User: How can a nanobody grip a protein surface where strands and loops put backbone groups, greasy side chains and charges side by side? The target is a putative tail fiber protein from Actinomycetes, possibly just one domain of it.

Target: MTTITQNVGRGDILLHRGVSERVGVQWTQDAGDGQGYRPVDMDGWTGVFRMSGPLGDVWFETDDVSLDSRGVAAVMLAPGTFDGDEWAGRTDGEWRLTARNPLSGGVELLGWGHYHLEL

Starting nanobody: QVQLVESGGGLVQPGGSLRLSCAASGFTFDFLIVAWFRQAPGKEREGVSWLNNGVIVETYVDSVKDRFTISRHNANNTVYLQMNMLKPEDTAIYYCAAVREFPRSKSESAFDYWGQGTQVTVSS

Advisor: It has to cover the nonpolar patches while giving partners to the polar groups it takes away from water. Nothing here has been measured: all structures and binding effects are a model's predictions.

Numbering is sequential along each chain. Initially, binder I56, E58 and Y60 pair backbones with target G24, R22 and S20, laying CDR2 and the adjoining framework along a strand. CDR3 reaches target L14, H116 and E118. Each step starts from the best design so far.

User: What do N52T and P103L do together?

Advisor: They give a much poorer predicted binder. Binder N52 grazes target D12 and I13, and binder P103 grazes target L14. The variant cannot be placed reliably, and neither mutation can be blamed alone.

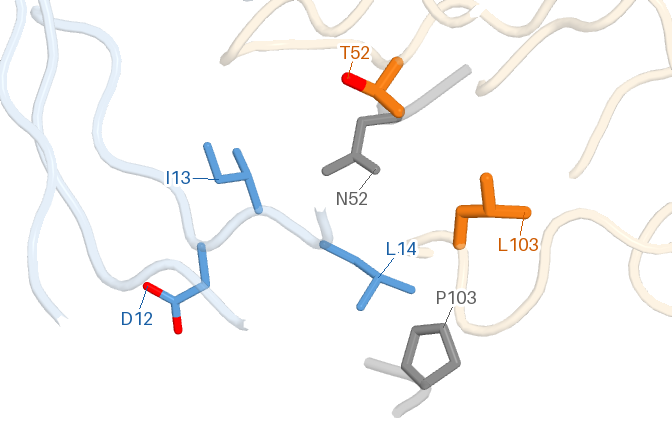
N52T and P103L near target D12, I13 and L14, with old side chains gray, new ones orange and target residues blue. Here and below, any dashes link polar atoms that lie close in one sampled model; the text goes by what most predictions agree on, which may be fewer bonds.

User: And V55I, in CDR2?

Advisor: Predicted affinity is higher, so I55 is kept. Valine rests against target G9, G11, I13 and W95; isoleucine retains these and also reaches R10. Its extra carbon probably fills this largely nonpolar spot better.

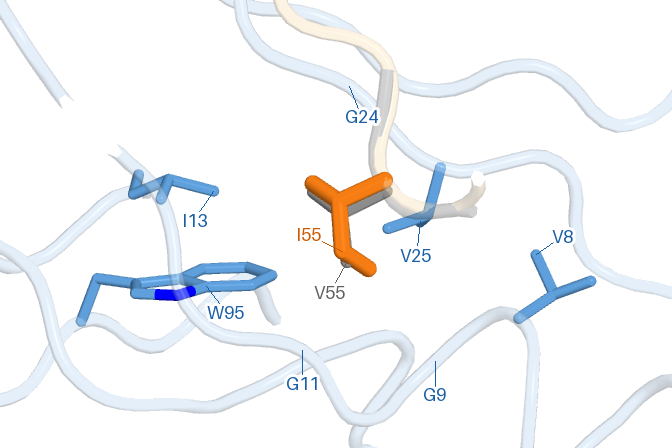
V55I among target G9, G11, I13 and W95.

User: What about I56D next door?

Advisor: It is predicted to bind far worse. Binder I56 lies against target G24 and V25 and pairs with the G24 backbone, whereas the variant has no dependable placement. Aspartate is charged and a poor strand former, which may disrupt that pairing.

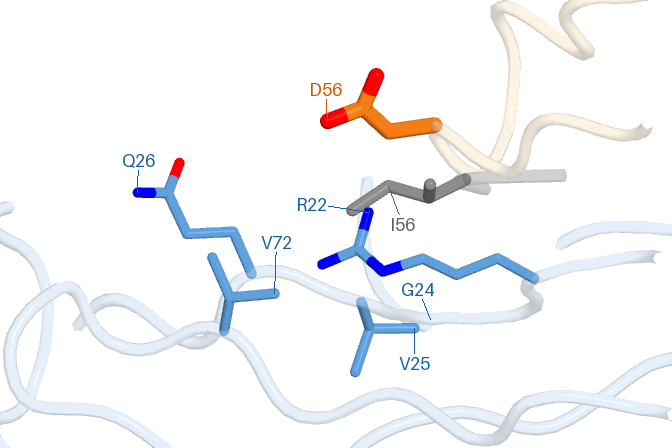
I56D overlaid on the earlier design's pose, near target R22, G24 and V25.

User: How does T59S fare?

Advisor: Predicted affinity is lower. Serine preserves the hydrogen bond to target E21 but loses contact with V19, suggesting that threonine's methyl group supplies useful packing.

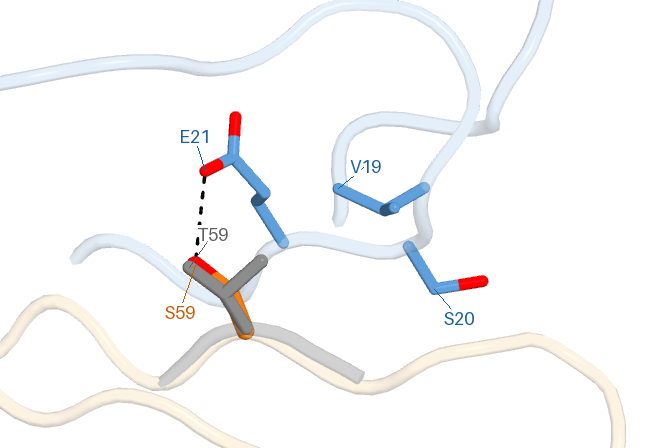
T59S beside target V19, S20 and E21.

User: E58D keeps the charge. What happens?

Advisor: The result is a far poorer predicted binder. Binder E58 lies along target R22, forming a salt bridge and a backbone hydrogen bond. No reliable complex emerges with aspartate, which may be too short to meet the arginine while the backbones stay paired.

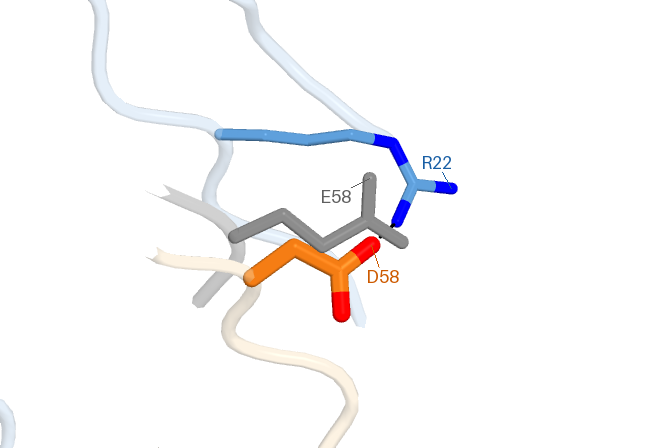
E58D beside target R22.

User: What does N52Y do?

Advisor: It makes predicted affinity much lower. Asparagine only brushes target D12, I13 and L14, and with tyrosine the binding mode is uncertain. The ring may be too bulky for the space.

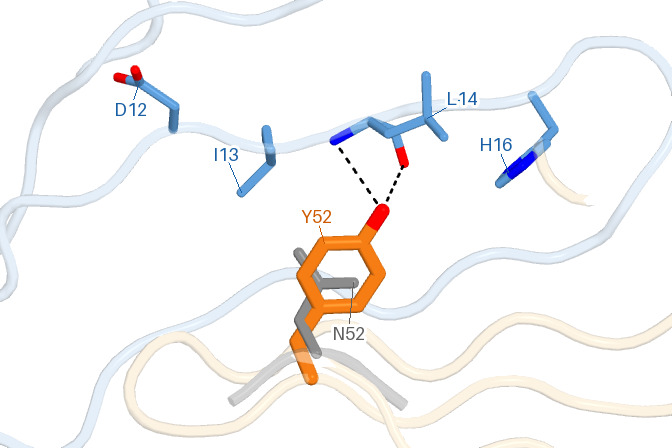
N52Y near target D12, I13, L14 and H16.

User: And F102Y with P103I, in CDR3?

Advisor: This pair is predicted to bind much worse. Binder F102 covers target D12, I13, L14 and H116, and the proline leans on L14. The variant has no trustworthy placement. Burying a hydroxyl or losing proline's rigidity could be responsible, but this step cannot separate them.

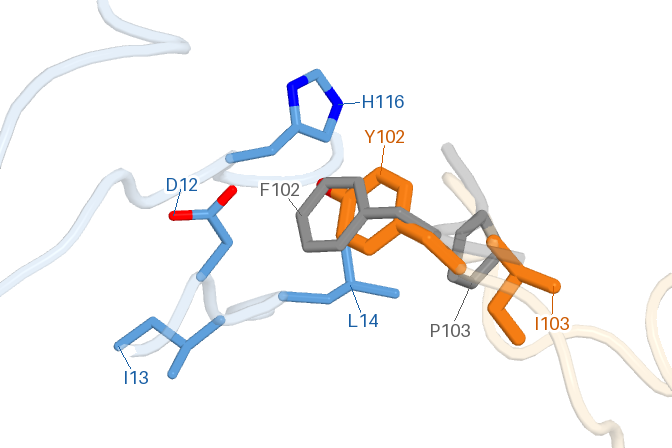
F102Y and P103I with target D12, I13, L14 and H116.

User: What about I33V, in CDR1?

Advisor: Predicted affinity falls sharply. Isoleucine touches target L14, while valine makes no lasting contact. Binder K106 also loses its packing and hydrogen bond with L14, and binder I56 loses target V25. The missing carbon may therefore help support the wider interface.

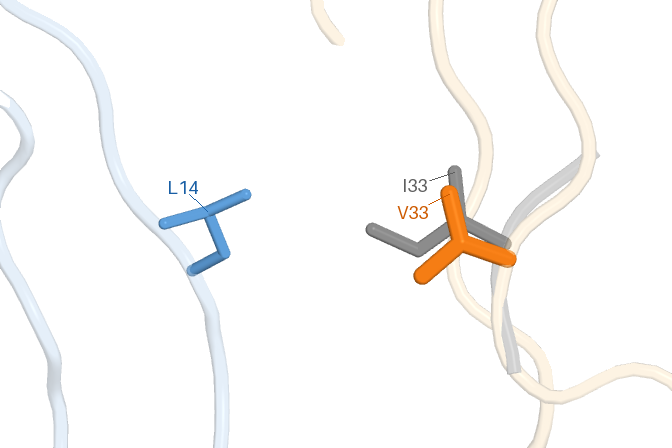
I33V beside target L14.

User: How does the isomer swap I55L turn out?

Advisor: Leucine makes a much poorer predicted binder. It keeps target G9, G11 and W95 but loses R10 and I13. New contacts appear elsewhere, including binder T59 with target H16, yet binder K106 loses target L14 and its salt bridge to E21. The different branching seems to shift how the nanobody sits.

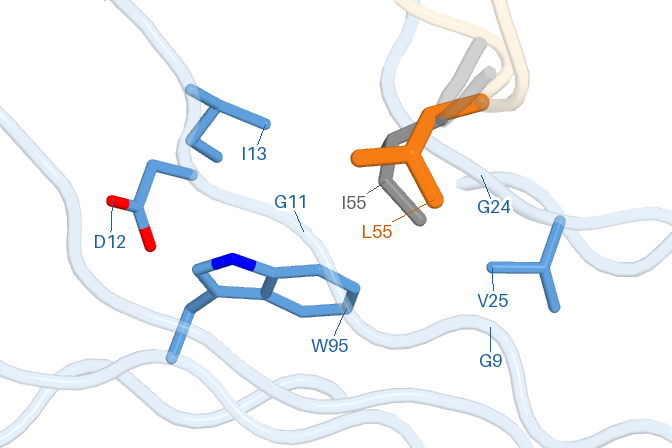
I55L among target G9, G11, I13 and W95.

User: And V57Y?

Advisor: That variant is predicted to bind far worse. Valine nestles against target I13 and V23, while tyrosine yields no convincing complex. A large ring probably cannot fit there with the strands paired.

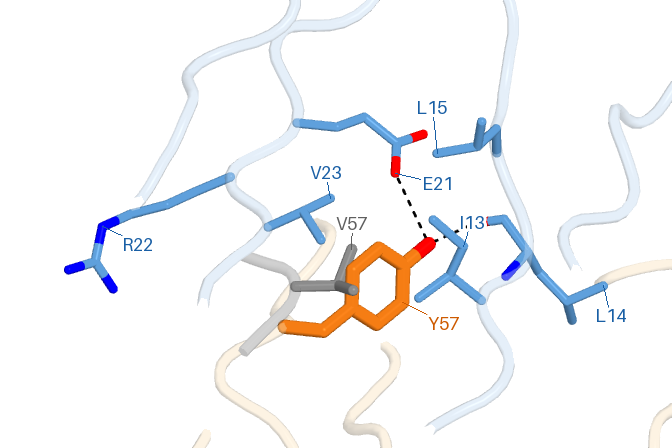
V57Y near target I13, L15 and V23.

User: What comes of N52E?

Advisor: It is a better predicted binder, and E52 joins I55 in the best design so far. Where asparagine made only glancing contact, glutamate rests against target L14 and hydrogen-bonds to its backbone. That reach apparently outweighs the packing binder I56 loses with target G24 and V25.

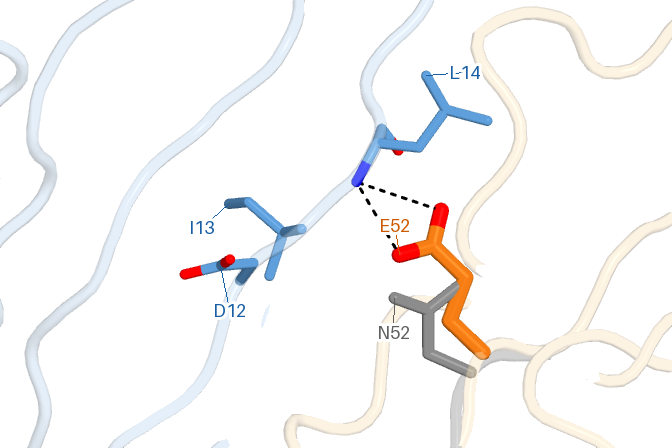
N52E beside target D12, I13 and L14.

User: What about E52R with P103F?

Advisor: Predicted affinity is far lower, and the complex becomes uncertain. Arginine cannot accept a backbone hydrogen bond from target L14 as glutamate can, and phenylalanine adds bulk where proline just skims that residue. Either could matter.

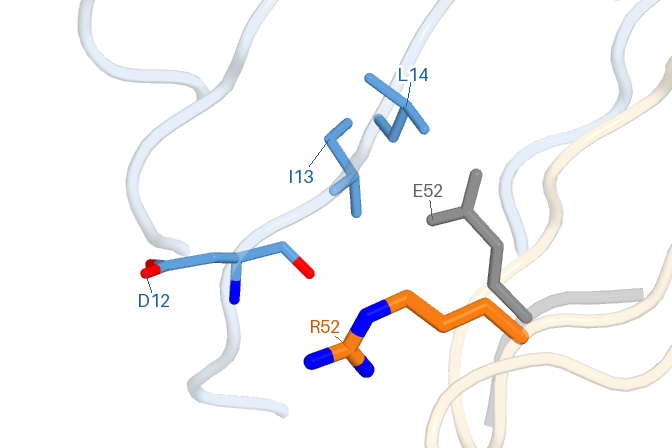
E52R overlaid on the earlier design's pose, near target D12, I13 and L14.

User: And N53Q with G54E?

Advisor: Together they are predicted to bind better, and both carry forward. Neither original residue has a persistent target contact, nor does Q53. Binder E54, however, meets target G11 and hydrogen-bonds to the D12 backbone. That could explain the gain, though neither mutation is tested alone.

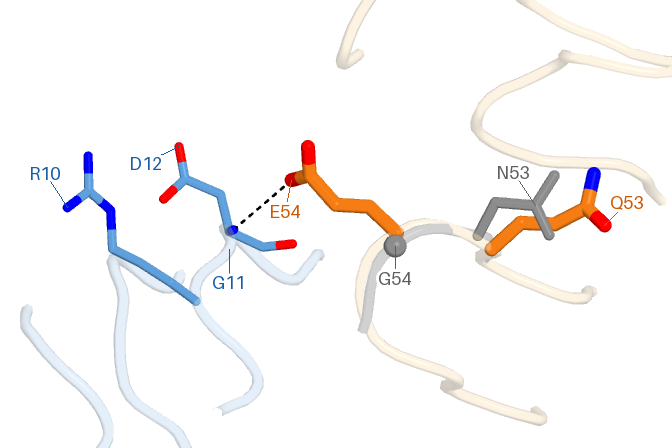
N53Q and G54E near target R10, G11 and D12.

User: What does I55T do?

Advisor: It gives a far poorer predicted binder. Isoleucine now contacts target G9, G11, I13, V25 and W95; threonine retains only G11 and I13. Binder E54 also loses its hold on the target loop. A smaller, polar side chain appears ill suited to this greasy patch.

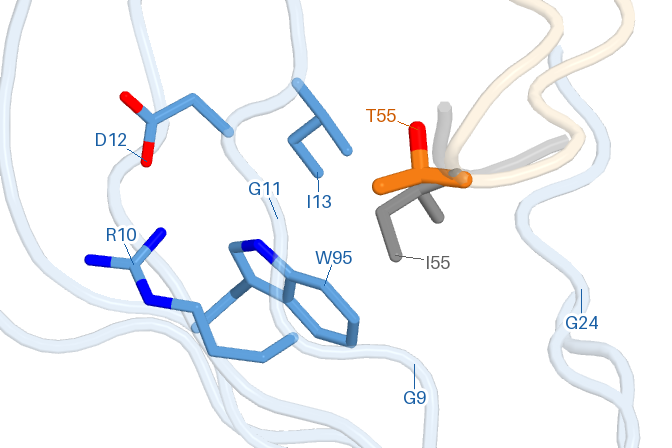
I55T among target G9, G11, I13 and W95.

User: And I55P with T59M?

Advisor: Predicted binding is much worse, with no reliable placement. Proline may distort CDR2 and give up isoleucine's packing, while methionine lacks threonine's hydroxyl for bonding to target E21. Their separate effects are unknown.

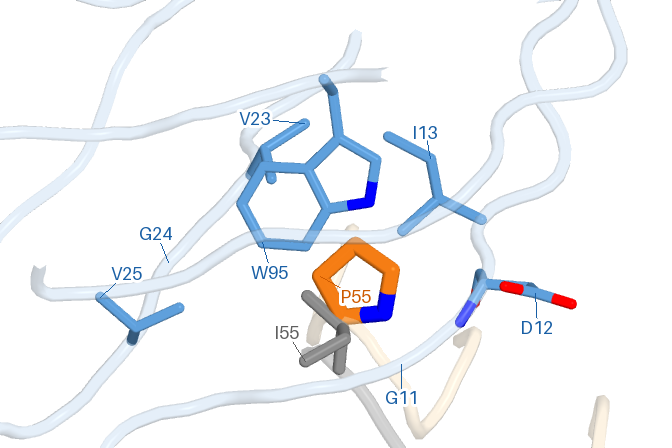
I55P overlaid on the earlier design's pose, near target G11, I13, V25 and W95.

User: Which design is best overall?

Advisor: The one carrying N52E, N53Q, G54E and V55I, all in CDR2. It is predicted to bind far better than the starting nanobody, and its interface is modelled with confidence.

Final nanobody: QVQLVESGGGLVQPGGSLRLSCAASGFTFDFLIVAWFRQAPGKEREGVSWLEQEIIVETYVDSVKDRFTISRHNANNTVYLQMNMLKPEDTAIYYCAAVREFPRSKSESAFDYWGQGTQVTVSS

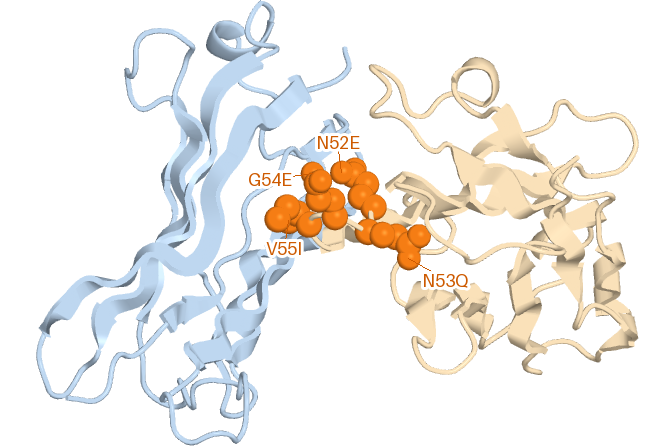
The final complex, with the target pale blue, the binder pale orange and side chains that differ from the start as orange spheres.

User: So what does this target want from a binder?

Advisor: The predictions favor backbone pairing through binder positions 56, 58 and 60, supported by closely fitted side chains. That means isoleucine at 55 against target I13 and W95, isoleucine rather than aspartate at 56, compact valine at 57, glutamate at 58 for target R22, and threonine at 59 for target V19 and E21.

They also favor hydrogen bonds to the target's backbone: binder E52 reaches target L14, despite the like charge of E21 nearby, and binder E54, introduced with Q53, reaches target D12. Binder I33, F102, P103 and K106 are best left in place around target L14.

The changes to avoid are large rings at 52 or 57, shorter side chains at 33, 58 or 59, and altered branching or added polarity at 55. At this site, even a single carbon can change predicted affinity greatly.